# A nanobody against a Paenibacillaceae transposase

The site on this transposase posed a problem of mixed chemistry: leucines and aromatic rings on its helices lay among charged side chains and polar loops. A binder had to cover the greasy surface while accommodating the polar groups around it. All structures and binding changes described here came from a computational model and were not measured.

Target sequence: MYIQYTMDQLYLPMDLEDDIPPHHLVRVVNDAVNRLDDKIFAAAYPGGGRDSYHPKMLTKVIIYAYTQRIYSSRQIAKAVRENVMFMWIAGRQRPDFRTLNRFRSERIKDVLETIFTGVLQFLAKARALLRRWH

Starting nanobody: QVQLQESGGGLVQPGGSLRLSCAASGRSISNDFASWFRQAPGKEREFVAVALGGGGKTFYADSVQGRFTVSRDDAKNTVYLQMNSLKPEDTAVYYCAIIRFRSGHLPDLYWGQGTQVTVSA

Predicted starting complex, target first:
């Protein structure tokens, strides 16, 4: 007796939210970046932004990649196209490796350490708060 | 389970240097974020430095950028913080912290017991 399967076309969900576990690290990173002061991101894009990706989204993608030990812009660009967690945090945007390199090296270079520091402090604080509930 | 033991703290004059060590036991930390935090009296614990796992980059708080260097020796399962040009405002208890990320889970966070660094004339 074989396990049954179907080749019928399955309807793909329009909202990736249903496929992301509620306590997944990708959600923690999303929340951590959302709590950063928006002025940090405004300084990175003082007059640009037409036809540009949102700097908050690019930051989320980069920080989540670092938690996954994915450091090269080419690997990050591949992940946003192939990995559901990256697709979700990127809002289905698909920045290429040149965009990611330019963002890290030119647009937020001077503030990247402040952004990463704030996310790490948030993650440490969030872990402590969850420990209190147990 | 990871256990952490810091060493290398002490009293130093302004402009001096110290090297902190954090020896990890139990399991390898080579793939984890290896970080340093500090807590001054009456203040919240704050981030100092991190070395990313798997040969990743290092990042520093603005207040220590250019003066402190975090490094690791994965063969010895040990994390270091070289602190140069020390200032009185660097006075704090310094904690080693290992942050282990697992897909689908909150990160595991392991803390050492801390080592006191005091910078005074």
């Amino acid at each position: 007796m074989y396990i049954q399967y179907t080749m019928d076309q399955l309807y793909l969900p329009m909202d990736l939210e249903d496929d992301i576990p509620p306590h997944h690290l990708v959600r923690v990173v999303n929340d951590a970046v959302n709590r950063l002061d928006d002025k940090i991101f405004a300084a990175a894009y003082p007059g640009g932004g037409r036809d540009s990706y949102h700097p908050k989204m690019l930051t989320k993608v980069i920080i989540y990649a670092y938690t996954q030990r994915i450091y090269s812009s080419r690997q990050i660009a591949k992940a946003v196209r192939e990995n559901v967690m990256f697709m979700w945090i990127a809002g289905r945007q698909r920045p290429d490796f040149r965009t990611l390199n330019r963002f890290r090296s030119e647009r937020i270079k001077d503030v990247l350490e402040t952004i990463f520091t704030g996310v790490l402090q948030f993650l440490a604080k969030a872990r402590a708060l969850l420990r209190r509930w147990h | 389970q990871v256990q952490l033991q810091e060493s290398g703290g002490g009293l130093v004059q302004p402009g001096g240097s110290l090297r902190l060590s954090c020896a990890a036991s139990g399991r390898s930390i080579s793939n984890d974020f290896a970080s340093w935090f500090r807590q001054a009296p009456g203040k919240e614990r704050e981030f100092v430095a991190v070395a990313l796992g798997g040969g990743g980059k290092t990042f520093y708080a603005d207040s220590v950028q250019g003066r402190f260097t975090v490094s690791r020796d994965d063969a010895k399962n040990t994390v270091y913080l070289q602190m140069n040009s020390l200032k009185p405002e660097d006075t704090a208890v310094y904690y080693c912290a290992i942050i282990r990320f697992r897909s689908g889970h909150l990160p595991d966070l392991y803390w050492g017991q801390g080592t006191q660094v005091t910078v005074s004339a």

Numbering is sequential along each chain, with no antibody scheme applied. Each round made one replacement in the parent sequence, the best nanobody up to that point.

## CDR3 and the target's leucines

In round 1, predicted binding improved under p.Ile99Phe in CDR3. The isoleucine had only grazed target Leu120, whereas the phenylalanine packed against Leu120 and Ala124. The larger ring probably filled nonpolar space, outweighing the loss of binder Asn31's contacts with target Arg69. Phe99 entered the parent sequence.

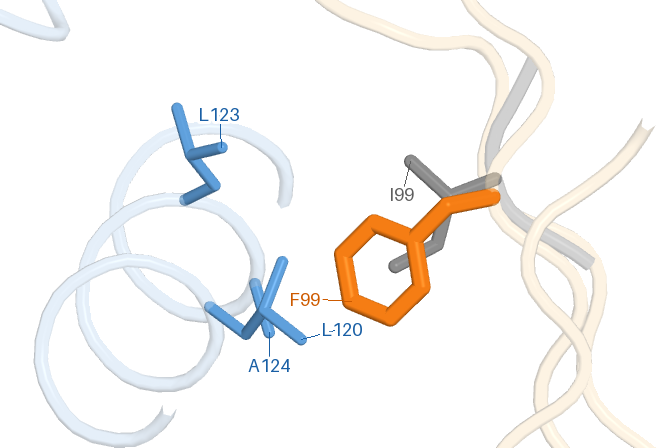
The p.Ile99Phe replacement near target Leu120, Leu123 and Ala124, with the old side chain gray, the new one orange and target residues blue. Throughout, dashed lines are the polar contacts of just the one model drawn; the description keeps to bonds found in a majority of the models.

With p.Pro107Thr in place, the round 2 binder was predicted to fall far short of the parent sequence. This CDR3 proline had rested on target Leu123, its backbone hydrogen-bonded to target Arg127. The variant could not be placed reliably, so its contacts were unknown. Proline restricts the backbone and may have held the loop in shape; it was retained.

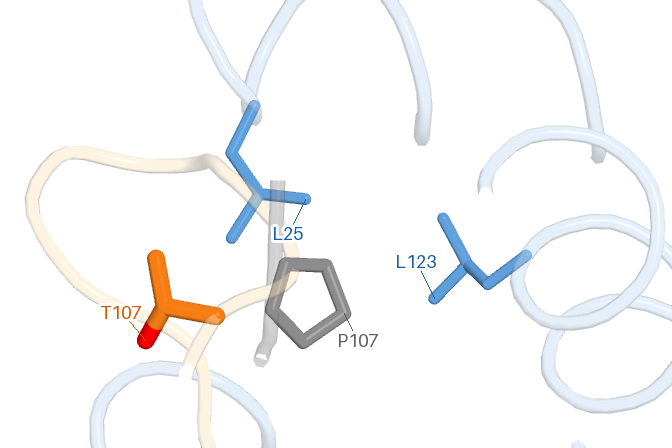
The p.Pro107Thr variant laid onto the earlier design's pose, near target Leu25 and Leu123.

## The three loops around target Tyr66 and Leu123

Round 3 altered CDR2 by p.Phe59Tyr, which loosened the modelled grip. Phenylalanine had packed against target Tyr66, Glu113 and Phe116. Tyrosine lost Tyr66, and neighboring binder Tyr60 lost its backbone hydrogen bond to target Glu113. The added hydroxyl may have shifted the ring in a close-fitting space. Phe59 stayed.

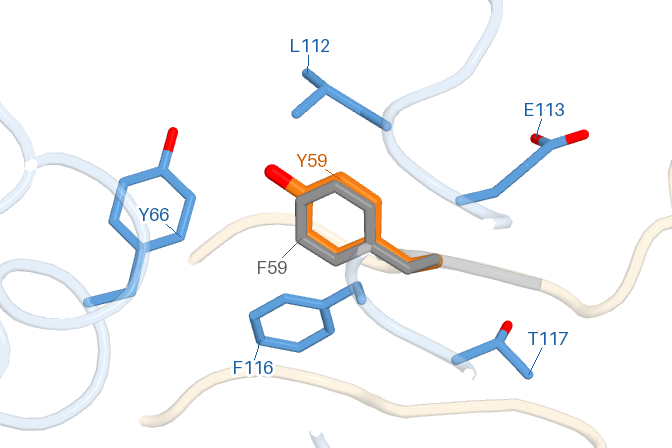
The p.Phe59Tyr replacement near target Tyr66, Glu113 and Phe116.

Taken alone, round 4's p.Phe33Ile variant in CDR1 was expected to bind far less tightly than the parent sequence. The ring had lain against target Tyr66, Phe116 and Leu120, which isoleucine scarcely reached. A short, branched chain seemed a poor substitute for a flat ring, and it was discarded.

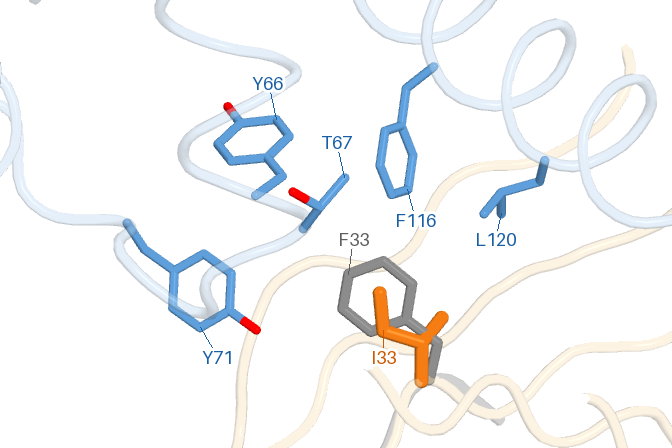
The p.Phe33Ile replacement near target Tyr66, Phe116 and Leu120.

Once p.Pro107Ile was introduced in round 5, the computed interaction weakened sharply. As with threonine, no trustworthy arrangement of the complex emerged. Isoleucine is hydrophobic enough to suit target Leu123, so the result again suggested a need for proline's backbone constraint. Pro107 remained.

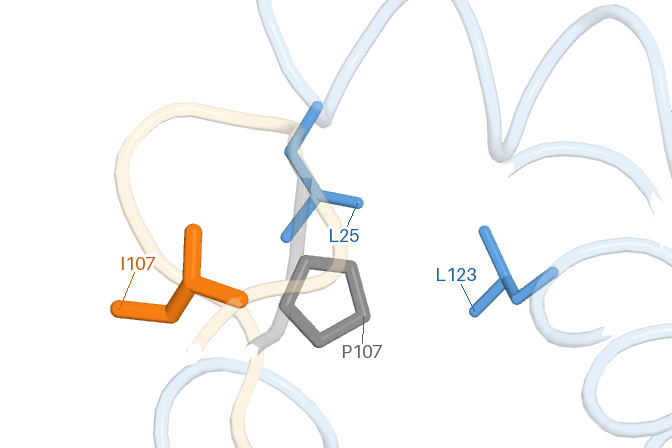
The p.Pro107Ile variant superimposed on the earlier design's pose, near target Leu25 and Leu123.

In round 6, predicted binding was severely impaired under p.Phe101Tyr. The CDR3 phenylalanine had nestled among target Leu25, Thr67 and Leu123, but tyrosine kept only Leu25. Burying a hydroxyl without a partner is costly, which may have displaced the ring. A salt bridge gained between binder Asp108 and target Arg127 did not compensate, and Phe101 was kept.

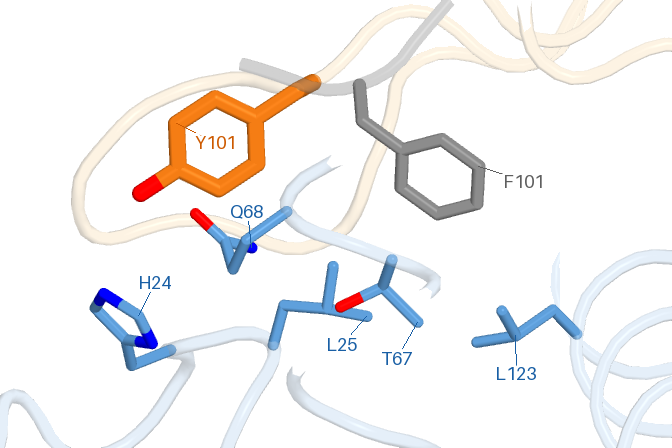
The p.Phe101Tyr replacement near target Leu25, Thr67 and Leu123.

## CDR2 and the far end of CDR3

With p.Lys57Phe in CDR2, the round 7 binder was predicted to outperform the parent sequence. Lysine had packed against target Tyr66 and Tyr71, but its positive charge lay close to target Arg104. Phenylalanine kept both tyrosine contacts without that charge, and binder Gly54 gained a backbone hydrogen bond to target Tyr71. Relief of repulsion and aromatic packing were both plausible causes. Phe57 was carried forward.

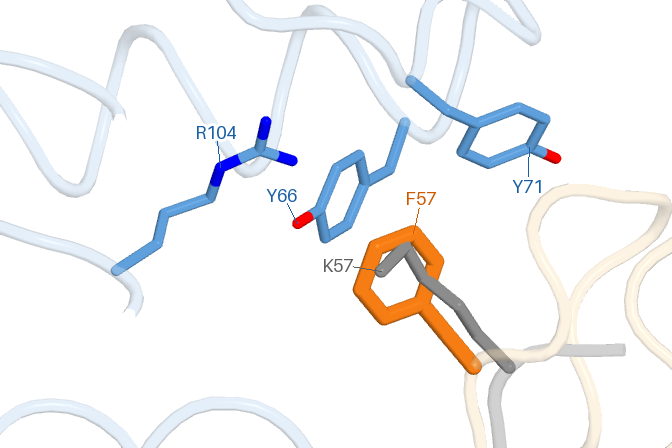
The p.Lys57Phe replacement near target Tyr66, Tyr71 and Arg104.

Round 8 altered the binder by p.Phe59Trp, and its modelled grip slackened greatly. Tryptophan kept phenylalanine's contacts with target Tyr66 and Phe116 and added packing and a hydrogen bond to Glu113. However, binder Phe33 and Phe47 both came off target Leu120. The bulkier ring apparently gained locally at its neighbors' expense, and it was dropped.

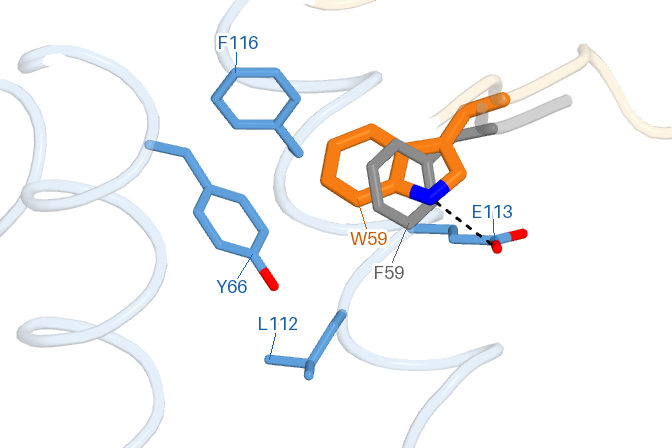
The p.Phe59Trp replacement near target Tyr66, Glu113 and Phe116.

In round 9, the p.Leu109Ile variant was expected to bind about as tightly as the parent sequence. Both isomers packed against target Ala124 and Arg127, suggesting that branching mattered little at this CDR3 position. Leu109 stayed.

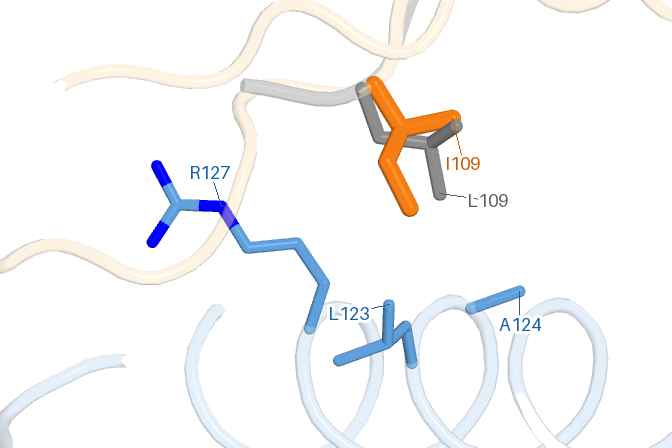
The p.Leu109Ile replacement near target Ala124 and Arg127.

Once p.Phe59Gly was introduced in round 10, the computed interaction became much weaker. Packing against target Tyr66 and Phe116 vanished, and glycine merely brushed Glu113. Binder Phe33 also lost target Tyr66, and binder Phe57 lost target Tyr71. Phe59, which was retained, appeared to support a cluster of rings that tolerated neither a gap nor extra bulk.

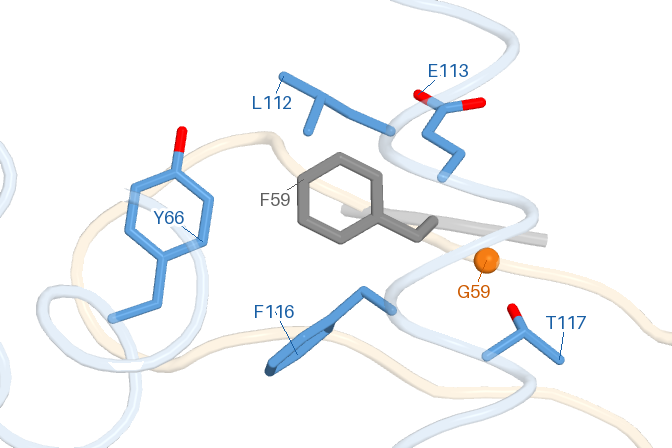
The p.Phe59Gly replacement near target Tyr66, Glu113 and Phe116.

## CDR3 and CDR1

Round 11 repeated p.Phe101Tyr, now alongside Phe57, and predicted binding was again badly impaired. Phenylalanine had still occupied the patch of target Leu25, Thr67 and Leu123, while the variant yielded no dependable complex to inspect. The hydroxyl seemed unwelcome in either background and was not adopted.

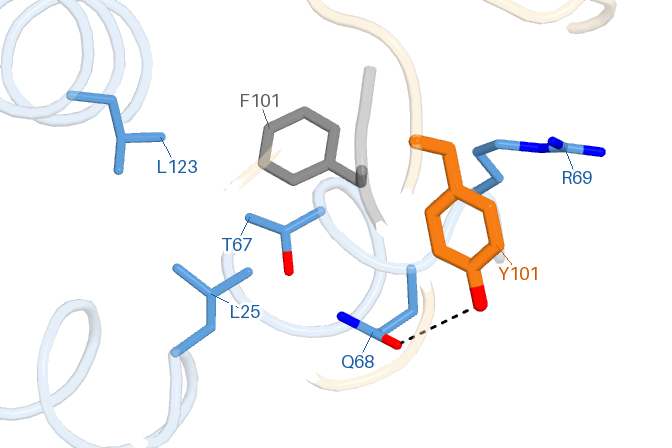
The p.Phe101Tyr replacement near target Leu25, Thr67 and Leu123.

With p.Phe33His in place, the round 12 binder was predicted to surpass the parent sequence. Histidine gave up phenylalanine's packing on target Tyr66, Phe116 and Leu120. Instead, it hydrogen-bonded to the Tyr66 backbone and packed against target Arg69, to which binder Asn31 regained a backbone hydrogen bond. A flat ring with polar nitrogens evidently suited this border between helix and loop. His33 joined the parent sequence.

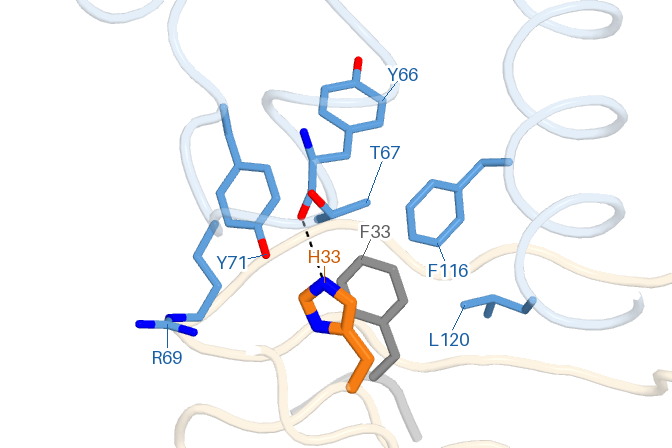
The p.Phe33His replacement near target Tyr66, Arg69, Phe116 and Leu120.

Round 13 changed the binder by p.Phe99Met, greatly loosening its modelled grip. Methionine kept phenylalanine's contact with target Leu120 and added Ala124, so the contacts did not explain the loss. Together with the isoleucine comparison, it hinted that a rigid aromatic ring mattered here. Phe99 remained.

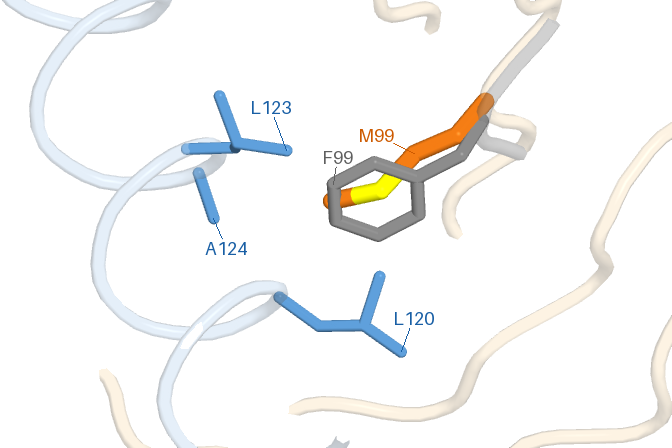
The p.Phe99Met replacement near target Leu120, Leu123 and Ala124.

Taken alone, round 14's p.Leu109Met variant was expected to hold the target about as well as the parent sequence. Methionine kept target Arg127 and traded Ala124 for Leu123, apparently an even exchange. Leu109 was left in place.

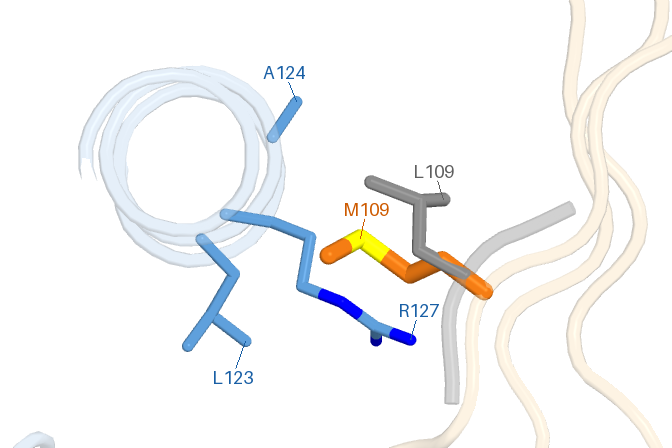
The p.Leu109Met replacement near target Leu123, Ala124 and Arg127.

Once p.Leu106Tyr was introduced into CDR3 in round 15, the computed interaction persisted essentially unaltered. Leucine had touched target Leu25, whereas tyrosine lay against Leu123 and Arg127. Either surface seemed to serve, and Leu106 stayed.

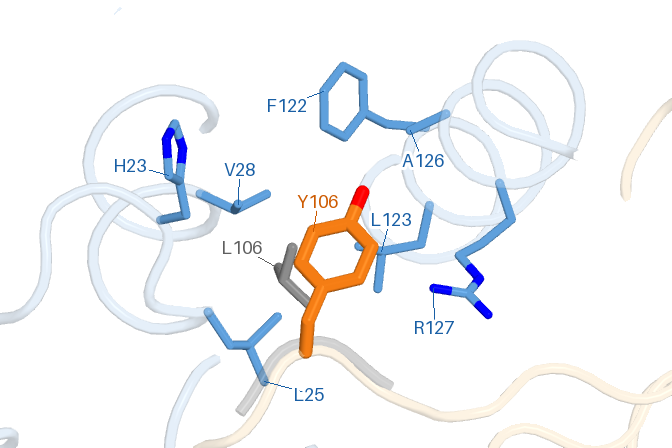
The p.Leu106Tyr replacement near target Leu25, Leu123 and Arg127.

In round 16, predicted binding was strongly impaired under p.His33Leu. Leucine packed against target Phe116 but forfeited histidine's hydrogen bond to the Tyr66 backbone and its contact with Arg69. As with isoleucine, hydrophobicity alone appeared insufficient. His33 was kept.

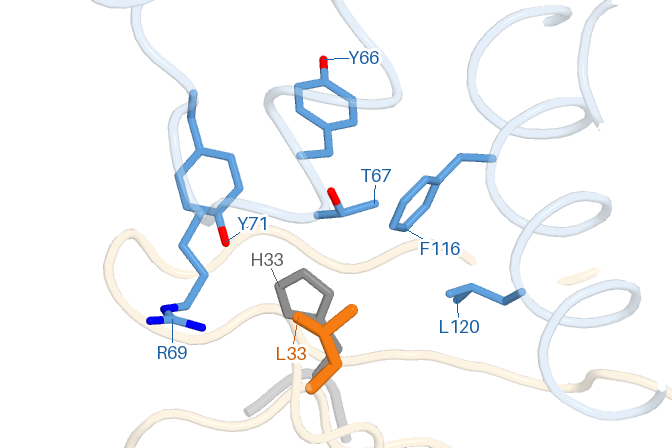
The p.His33Leu replacement near target Tyr66, Arg69 and Phe116.

## The whole interface

The best design came from round 12 and combined p.Ile99Phe, p.Lys57Phe and p.Phe33His. Its interface was modelled with confidence, and it was predicted to bind far better than the starting nanobody.

Final nanobody: QVQLQESGGGLVQPGGSLRLSCAASGRSISNDHASWFRQAPGKEREFVAVALGGGGFTFYADSVQGRFTVSRDDAKNTVYLQMNSLKPEDTAVYYCAIFRFRSGHLPDLYWGQGTQVTVSA

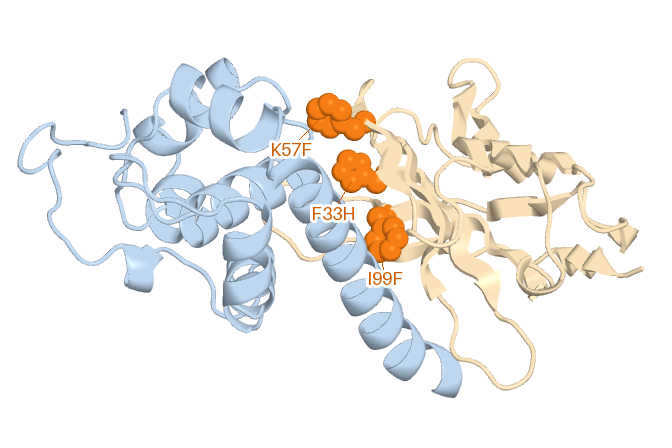
The final complex, with the target pale blue, the binder pale orange and side chains that differ from the start as orange spheres.

The predictions favored binder phenylalanines on the nonpolar patches: Phe99 on target Leu120, Phe101 among target Leu25, Thr67, Leu120 and Leu123, Phe59 against target Tyr66 and Phe116, and Phe57 against target Tyr66 and Tyr71. They also favored His33, a polar ring able to bond to the target's Tyr66 backbone, and Pro107, probably for loop shape. Binder positions 106 and 109 accepted the other sizeable, largely nonpolar side chains tried.

The predictions argued against aliphatic chains at binder positions 33 and 99, hydroxyls at 59 and 101, a much larger or smaller residue at 59, loss of the proline at 107, and lysine at 57, beside target Arg104.